# A nanobody against an Lrp/AsnC ligand-binding domain

The target is an Lrp/AsnC ligand-binding domain-containing protein from a Marine Group I thaumarchaeote; the sequence used here may be one domain of a longer protein. Domains of this family commonly bind small molecules such as amino acids and help control transcription. The binder is a nanobody, a single antibody domain that contacts its target through three variable loops (CDRs) and, here, part of its framework. All structures and all effects on binding described below are computed from models, and none has been tested in the laboratory.

Target sequence: MNISYVLISCEVGAEKSILAELKSLESVKEVSGLFGGYDIIVKLEAMSEEEIKDIVVSKIRNLKKIRTIVVLTVKETQ

Starting nanobody sequence: QVQLVETGGGLVQAGGSLRLSCAASGNIFSINVMGWFRQAPGKQRELVAAIFTVGTIFYADSVKGRFTISRDNTKGSVYLQMNSLKPEDTAVYYCAAFIERGIGDTDDYWGRGTQVTVSS

Backbone model:
């Protein structure tokens, strides 16, 4: 299993709708709110790094009112 | 390019404290996020705490209230104060730095890790 943490900043007021969309994704294991320059952190778990990239590009990045996304990839080998 | 060096690990009794330090060098002013990950034997590496240039701080639920992450803005150094340590905190702790290049496109840099062992 591959894990990444995705940090999202969004337009003011969009947090609830984005959280709802994120919670509907099977690969999303944890979702939490943040304060500061980012609004949401998501833990993704999938079978491969390629699948995680697909989820970010095709399902998360295309949500309305997203401003920025940072992906923290967890490396399992060093 | 960024190089990261962790210090401050060691052996401590349960209930004790440790302070981890991460010294960053190289292209340190481009770093967007610095943080601490840990990996216990037989477990996946997990995010413990992160601090962002834009002011956001994240803690894993298992460490909230016990660990504090901080940053020295002048040196690019990051610290993890670990209080009330438990045997389950035993792991190799890795410092990591992330540079955002575009939406969803991030470069990552890792230290070699420092061992933290908490005895009962």

Residues are numbered sequentially along each chain as shown, not by an antibody numbering scheme.

The site on the target is largely nonpolar. Its centre is the strand from Arg67 to Leu72, with Leu7 and Tyr5 on neighbouring strands. On one side lies the loop Leu34 to Tyr38, which includes two glycines and so exposes much backbone. On another are the helix residues Val56, Val57 and Arg61, and beyond the strand runs a polar tail containing Lys75 and Glu76.

In the starting model, the nanobody's CDR2 covers the glycine loop, while CDR3 runs along the central strand. Framework residues Phe37, Gln44, Arg45 and Leu47 also take part, reaching Val74, Met1, Ile3, Glu76 and Tyr5.

## p.Val54Ile

Val54 sits in CDR2, against target residues Gly37 and Tyr38. The edit p.Val54Ile adds one carbon to a side chain that stays branched and nonpolar.

The edited design ranks about level with the starting one in the prediction, so the running best is unchanged. Ile54 rests against the same two target residues, while the framework's Phe37 loses its contact with Val74. The likely reading is that a little more nonpolar bulk adds nothing useful here.

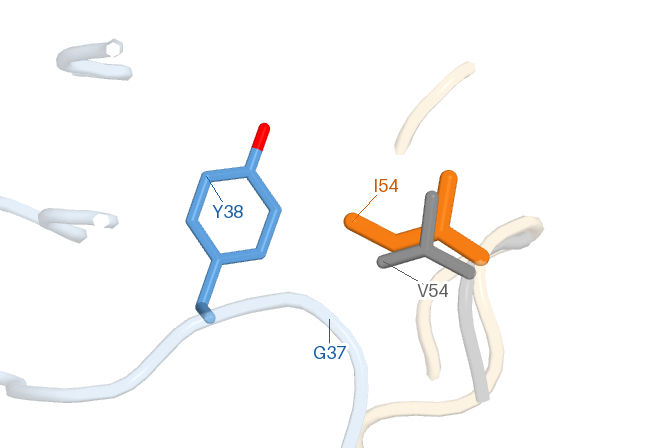
Close-up of p.Val54Ile beside target residues Gly37 and Tyr38, with the old side chain in gray, the new one in orange and the target's residues in blue. Only one of the repeated predictions is pictured each time, with dashes for its possible hydrogen bonds; the description keeps to bonds found in a majority of the models.

## p.Phe98Tyr with p.Asp105Tyr

Two CDR3 residues change together. Phe98 lies against target Leu72, and p.Phe98Tyr keeps the ring while adding a hydroxyl. Asp105 has no lasting contact with the target, and p.Asp105Tyr replaces its negative charge with a large aromatic side chain.

The pair comes out far ahead in the prediction and becomes the running best. Tyr98 still covers Leu72 and also hydrogen-bonds to the backbone of Thr73. Tyr105 now reaches Lys53 and Val71. Both edits plausibly help, by adding a polar contact and aromatic surface respectively, but this step cannot divide the credit between them.

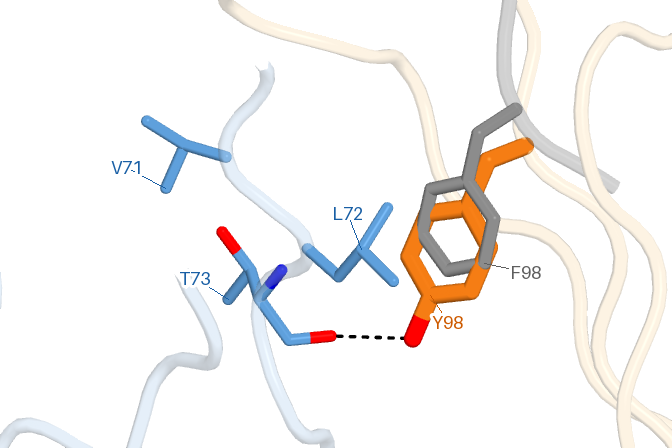
Close-up of p.Phe98Tyr beside target residues Val71, Leu72 and Thr73.

## p.Thr106Tyr

Thr106, also in CDR3, uses its side chain to hydrogen-bond to the backbone of target Val71. The edit p.Thr106Tyr retains a hydroxyl but puts it at the end of a much larger side chain.

This version ranks worse, and the running best stays in place. Tyr106 lies against Val70, and the hydrogen bond to Val71 is gone. Contacts elsewhere shift too, with Val33 leaving Leu72 and Val54 leaving Tyr38. The larger side chain probably fits poorly where the compact threonine served.

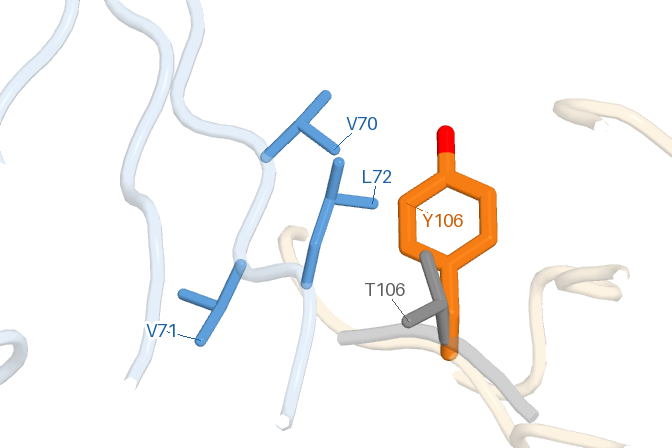
Close-up of p.Thr106Tyr beside target residues Val70, Val71 and Leu72.

## p.Thr56Ser

Thr56 in CDR2 combines two kinds of contact. It touches target Leu34 and Tyr38, and its side chain hydrogen-bonds to the backbone of Gly37 and Tyr38. The edit p.Thr56Ser keeps the hydroxyl and removes a methyl group.

Predicted affinity falls, so the edit is not kept. Ser56 turns to Asp39, which it both touches and hydrogen-bonds, and gives up its previous partners. Gly104 also loses its backbone pairing with Val71. Without the methyl group, the smaller side chain may be less firmly held at the glycine loop.

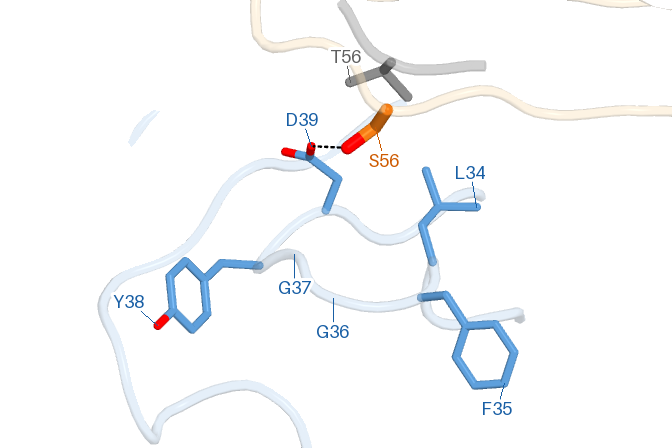
Close-up of p.Thr56Ser beside target residues Leu34, Phe35, Gly36, Gly37, Tyr38 and Asp39.

## p.Phe52Met

Phe52 in CDR2 lies against target Leu7, Tyr38 and Leu72. The edit p.Phe52Met swaps a rigid ring for a flexible chain that is still large and nonpolar.

The modelled interaction is essentially as strong as before, and the running best remains. Met52 keeps Leu7 and Tyr38 but loses Leu72. Gln44 exchanges a hydrogen bond to Glu45 for one to the backbone of Met1. An aromatic ring therefore does not seem to be required at this position.

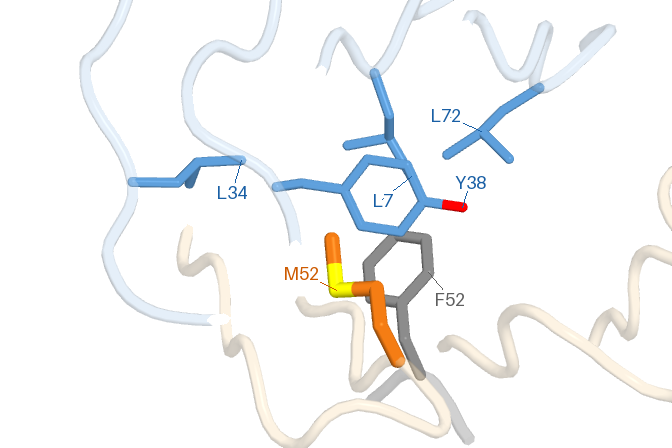
Close-up of p.Phe52Met beside target residues Leu7, Leu34, Tyr38 and Leu72.

## p.Thr56Ile

The edit p.Thr56Ile returns to Thr56, with its contacts to Leu34 and Tyr38 and its hydrogen bonds to the backbone of Gly37 and Tyr38. Isoleucine is branched like threonine, but larger and without a hydroxyl.

It scores far below the running best, which is retained. Ile56 makes only slight contact with Tyr38, and Gly104 again loses its backbone pairing with Val71. The simplest inference is that the missing hydroxyl leaves the glycine loop's polar backbone without a partner.

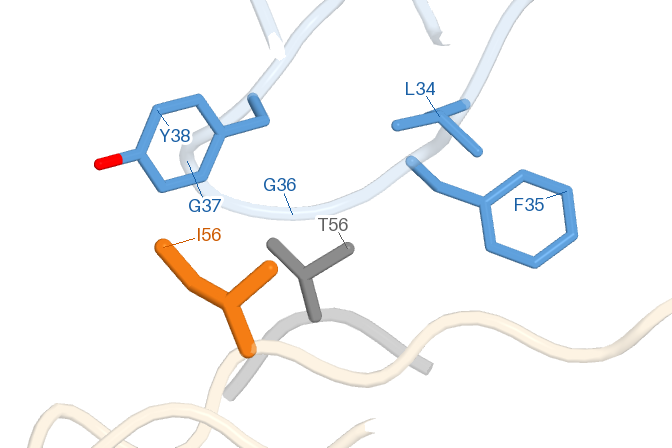
Close-up of p.Thr56Ile beside target residues Leu34, Phe35, Gly36, Gly37 and Tyr38.

## p.Asp108Asn

Asp108, near the end of CDR3, touches target Thr73 and Lys75 only lightly. The edit p.Asp108Asn nearly preserves its shape but removes its negative charge.

The edited nanobody ranks worse and is set aside. Asn108 makes the same light contacts, so these do not account for the drop. Losing a negative charge close to the positively charged Lys75 is a reasonable explanation, though a tentative one, since Tyr105 also leaves Lys53 and Thr56 leaves Tyr38.

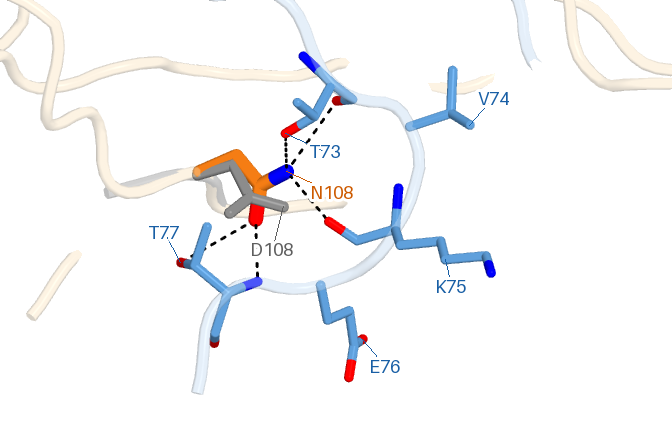
Close-up of p.Asp108Asn, with the old binder laid onto the new pose, beside target residues Thr73, Val74, Lys75, Glu76 and Thr77.

## p.Thr56Leu with p.Ile103Glu

Two loops change at once. At Thr56, p.Thr56Leu replaces the hydroxyl-bearing side chain with a larger, nonpolar one. Ile103 in CDR3 forms a hydrogen bond to target Arg61 through its own backbone, and p.Ile103Glu gives it a negatively charged side chain.

The double edit comes out behind in the prediction, leaving the running best as it was. Leu56 touches only Tyr38 and has lost the hydrogen bonds to the loop. Glu103 keeps the backbone hydrogen bond to Arg61 but shows no new side-chain contact. The loss of the hydroxyl at 56 may contribute, but the two effects cannot be separated.

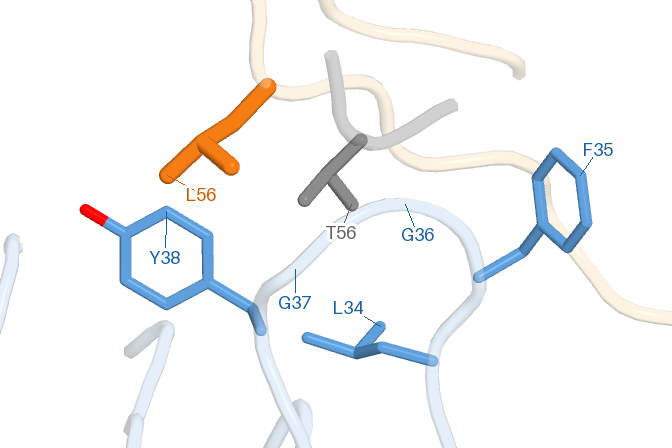
Close-up of p.Thr56Leu beside target residues Leu34, Phe35, Gly36, Gly37 and Tyr38.

## p.Gly104Val

Gly104 in CDR3 has no side chain to offer, and pairs backbone to backbone with target Val71. The edit p.Gly104Val introduces a branched, nonpolar side chain.

Predicted affinity hardly moves, and the running best carries on. Val104 loses the backbone hydrogen bond but gains contact with Val56 and Val57 on the target's helix. The new nonpolar contact may roughly offset the lost polar one.

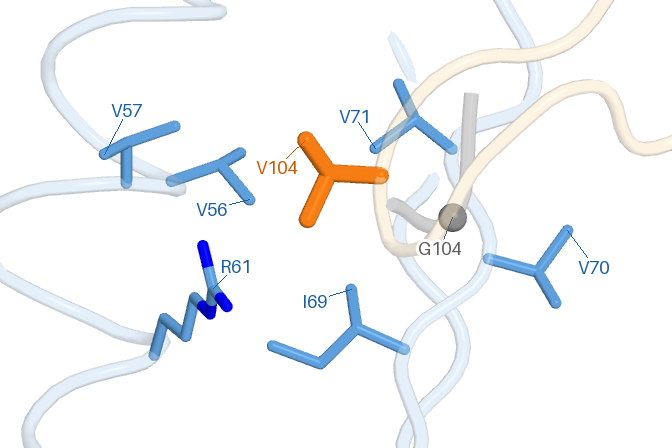
Close-up of p.Gly104Val beside target residues Val56, Val57, Arg61, Ile69, Val70 and Val71.

## p.Phe52Ser

At Phe52, again resting against Leu7, Tyr38 and Leu72, p.Phe52Ser replaces the large ring with a small polar side chain.

The modelled interaction gets stronger, and this design becomes the running best. Ser52 touches only Tyr38. Around it, Val33 now contacts Leu7, Val54 pairs with the backbone of Gly37, and Gln44 hydrogen-bonds to the backbone of Met1, although Gln44 and Leu47 lose other contacts. Perhaps the smaller residue lets its neighbours settle closer, but the contacts alone do not prove it.

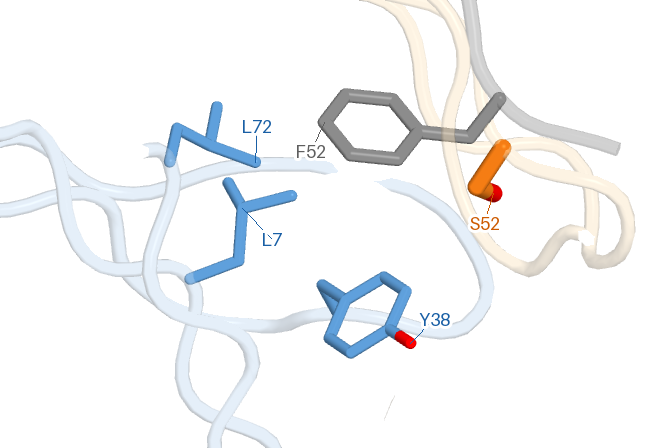
Close-up of p.Phe52Ser beside target residues Leu7, Tyr38 and Leu72.

## p.Phe58Tyr with p.Tyr105Phe

These edits move a hydroxyl in opposite directions. Phe58 in CDR2 touches target Leu34 and Ile41, and p.Phe58Tyr adds a hydroxyl. Tyr105, now against Val57 and Arg61, loses one through p.Tyr105Phe.

Together they score about level with the running best, which is kept. Tyr58 holds the same two contacts as Phe58, while Phe105 keeps Val57 but not Arg61. Neither hydroxyl appears decisive, although a small gain from one edit could hide a small loss from the other.

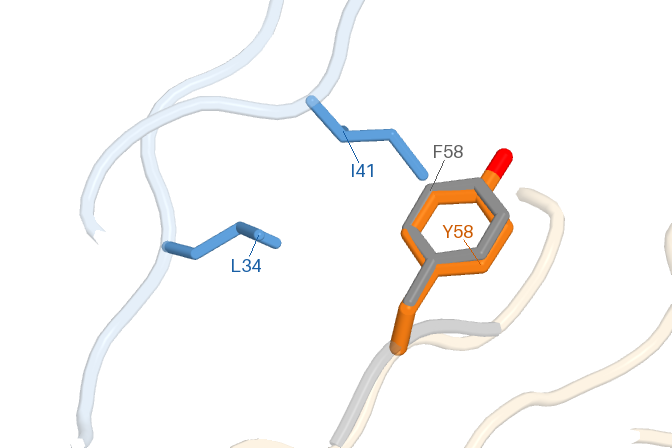
Close-up of p.Phe58Tyr beside target residues Leu34 and Ile41.

## p.Thr56Ile with p.Gly104Tyr

The edit p.Thr56Ile returns on the new background, where Thr56 hydrogen-bonds to the backbone of Phe35, Gly37 and Tyr38. It is joined by p.Gly104Tyr, which gives a large aromatic side chain to a residue now pairing with the backbone of Ile69.

The combination ranks far worse, and the running best does not change. Tyr104 does find partners, touching Val56, Val57 and Arg61 and hydrogen-bonding to Arg61. Ile56 lies along Gly36, Gly37 and Tyr38 but makes no hydrogen bond. Because p.Thr56Ile also did great predicted harm alone, it may account for much of the loss; the effect of Tyr104 remains unknown.

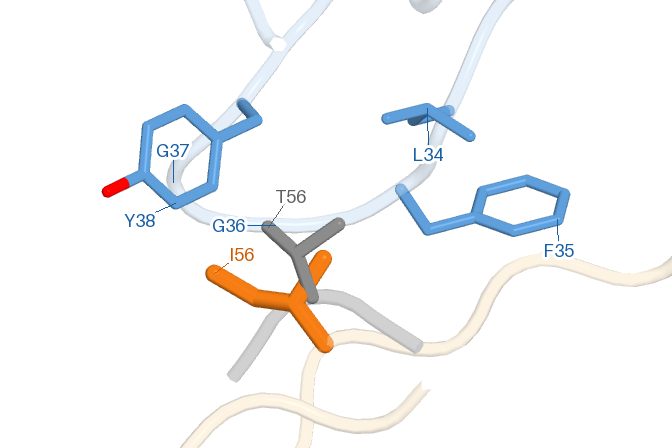
Close-up of p.Thr56Ile beside target residues Leu34, Phe35, Gly36, Gly37 and Tyr38.

## p.Tyr105Glu

Tyr105 rests against target Val57 and Arg61. The edit p.Tyr105Glu removes the ring and brings in a negative charge, which could in principle attract the positive Arg61.

Predicted affinity falls, and Tyr105 stays. Glu105 forms no lasting contact with the target, so the possible attraction to Arg61 does not appear in the model. The loss of aromatic surface beside Val57 is the likely cost.

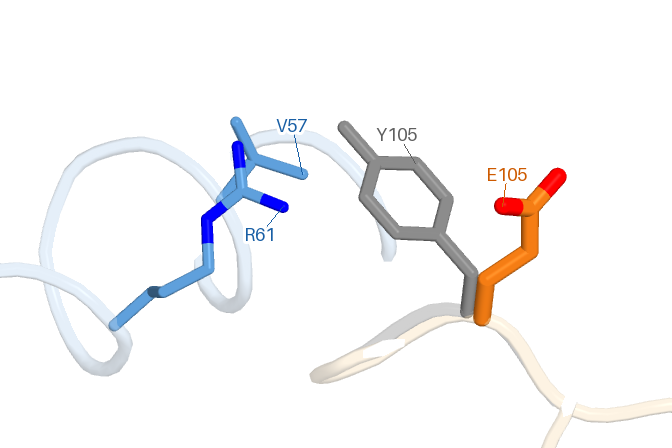
Close-up of p.Tyr105Glu beside target residues Val57 and Arg61.

## p.Tyr98Phe with p.Ile103Pro

Tyr98 touches target Leu72 and Thr73 and hydrogen-bonds to the backbone of Thr73; p.Tyr98Phe removes the hydroxyl. Ile103 rests against Arg61, Thr68 and Ile69, and p.Ile103Pro substitutes a smaller, more rigid residue.

The double edit scores below the running best and is dropped. Phe98 keeps only Leu72, Pro103 keeps only Arg61, and Trp110 loses Val74. Both sites lose contacts, so the cause cannot be assigned from this step.

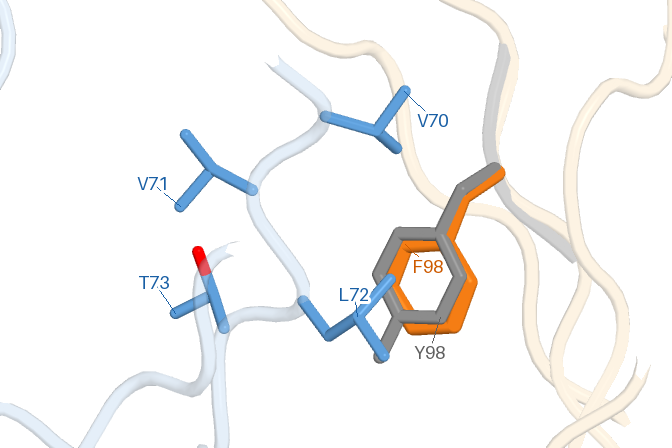
Close-up of p.Tyr98Phe beside target residues Val70, Val71, Leu72 and Thr73.

## p.Thr106Tyr, revisited

The edit p.Thr106Tyr is made again, now on the updated running best. Thr106 still hydrogen-bonds to the backbone of Val71 and also rests against that residue.

This time the design falls far behind in the prediction, and threonine is retained. Tyr106 touches Val70 and Val71 but again lacks the hydrogen bond. Val33 leaves Leu7, Ser52 leaves Tyr38, and Gln44 loses the backbone of Met1. As before, excess size is the probable problem.

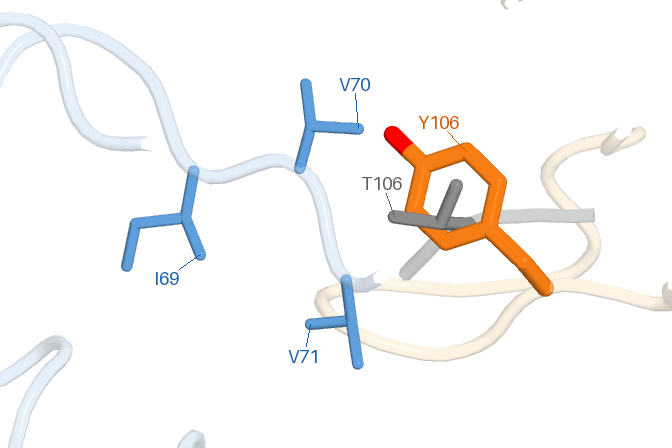
Close-up of p.Thr106Tyr beside target residues Ile69, Val70 and Val71.

## p.Tyr98Phe

Here p.Tyr98Phe stands alone, removing only the hydroxyl that bonds to the backbone of Thr73.

The modelled interaction becomes far weaker, and Tyr98 remains in the running best. Phe98 still covers Leu72 but loses both the hydrogen bond and the contact with Thr73. Since the ring is retained, the hydroxyl is the likely source of the difference.

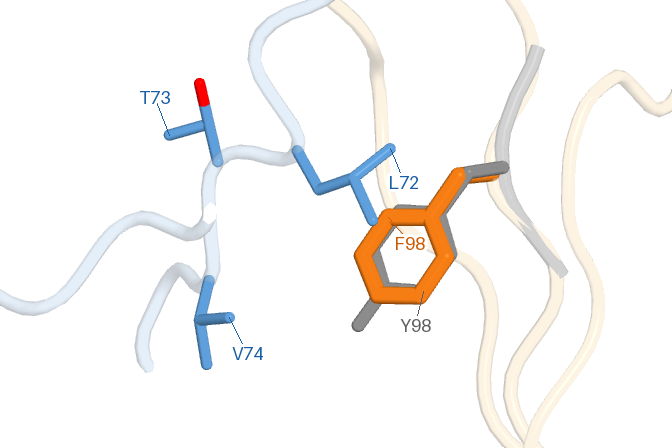
Close-up of p.Tyr98Phe, with the old binder laid onto the new pose, beside target residues Leu72, Thr73 and Val74.

## p.Thr106Ile

The edit p.Thr106Ile tests a branched side chain without a hydroxyl where Thr106 touches Val71 and hydrogen-bonds to its backbone.

It ranks far worse, so threonine stays. Ile106 still rests against Val71, but the hydrogen bond disappears. A new hydrogen bond from Asp108 to Thr73 does not rescue the prediction. Nonpolar contact alone seems insufficient here.

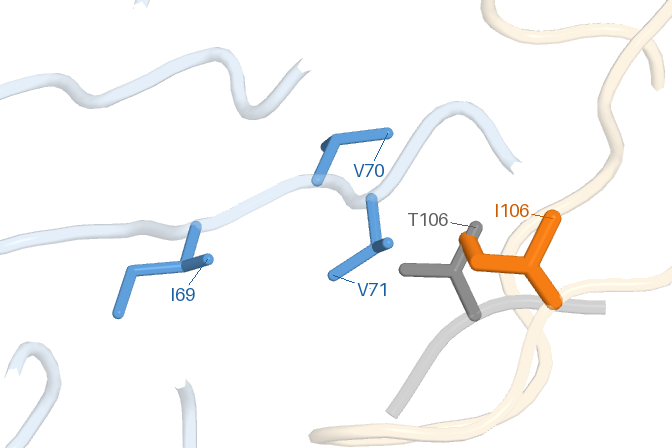
Close-up of p.Thr106Ile beside target residues Ile69, Val70 and Val71.

## p.Val54Asp

Val54 now pairs with the backbone of Gly37 as well as touching Gly37 and Tyr38. The edit p.Val54Asp replaces its nonpolar side chain with a negatively charged one.

The edited design comes out ahead and becomes the running best. Yet Asp54 touches only Gly37; the backbone pairing and the contact with Tyr38 are both lost. The listed contacts do not explain this gain.

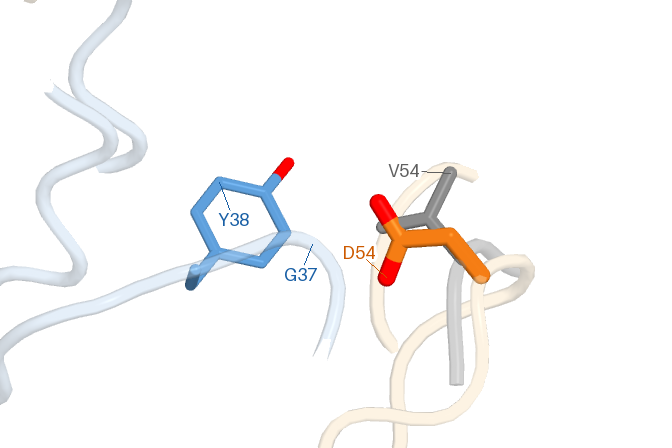
Close-up of p.Val54Asp beside target residues Gly37 and Tyr38.

## p.Thr56Ser, revisited

On this background, Thr56 touches Leu34 and Tyr38 and hydrogen-bonds to the backbone of Gly37 and Tyr38. The edit p.Thr56Ser again removes only its methyl group.

The outcome is about even, and the running best keeps threonine. Ser56 now hydrogen-bonds to the backbone of Phe35, Gly37 and Tyr38, though it loses Leu34. Retaining the polar contacts probably offsets the smaller nonpolar surface, unlike in the earlier attempt, where serine turned to Asp39.

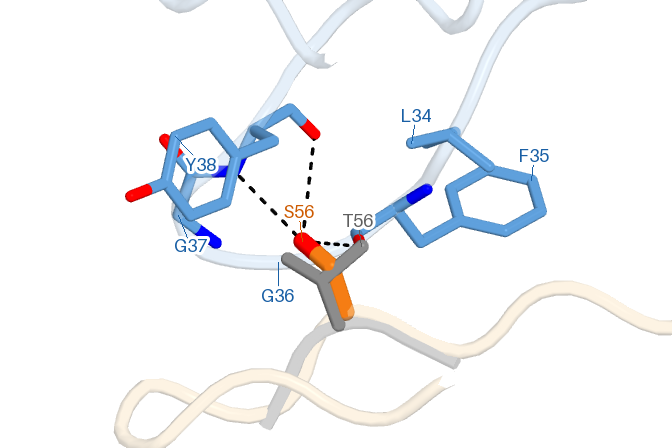
Close-up of p.Thr56Ser beside target residues Leu34, Phe35, Gly36, Gly37 and Tyr38.

## The overall best design

The best design overall is the one carrying p.Phe52Ser, p.Val54Asp, p.Phe98Tyr and p.Asp105Tyr. It ranks far better than the starting nanobody in the prediction.

Best nanobody sequence: QVQLVETGGGLVQAGGSLRLSCAASGNIFSINVMGWFRQAPGKQRELVAAISTDGTIFYADSVKGRFTISRDNTKGSVYLQMNSLKPEDTAVYYCAAYIERGIGYTDDYWGRGTQVTVSS

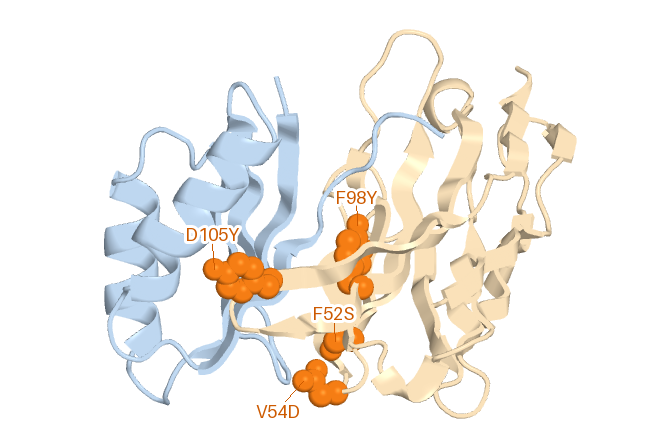
The whole final complex, with the target in pale blue, the binder in pale orange and the side chains that differ from the start shown as orange spheres.

## What this target wants from a binder

The predictions favor a binder that covers the target's nonpolar strand while also satisfying the exposed backbone around it. Three binder positions carry the clearest lessons. At 98, they favor tyrosine: its ring covers Leu72 and its hydroxyl reaches the backbone of Thr73, and removing that hydroxyl alone is costly. At 106, they favor threonine, small enough to sit against Val71 and polar enough to bond to its backbone; both tyrosine and isoleucine lose that bond and rank lower. At 56, a small side chain with a hydroxyl suits the glycine loop. Threonine is the safer choice, serine ranges from worse to about equal depending on the background, and isoleucine is strongly disfavored. Leucine also fails there, though only in a paired edit.

Position 105 favors an aromatic side chain near Val57. Glutamate is worse, while phenylalanine looks tolerable, with the doubt that it was tried alongside another edit. At 108, the predictions favor keeping the negative charge near Lys75.

CDR2 also warns against filling every space with nonpolar bulk. At 52, serine outranks phenylalanine, while methionine merely matches it. At 54, aspartate outranks valine, while isoleucine brings no gain. Counting contacts would have missed both improvements.

Position 104 tolerates valine, but tyrosine there is untested on its own. At 103, isoleucine touches Arg61, Thr68 and Ile69 in the best model; glutamate and proline appear only in losing pairs, so neither is judged alone. The framework's Phe37, Gln44, Arg45, Leu47 and Trp110, together with Val33 and Glu100 in the loops, also contact the target. None was varied, so keeping them is a cautious default, not a demonstrated need.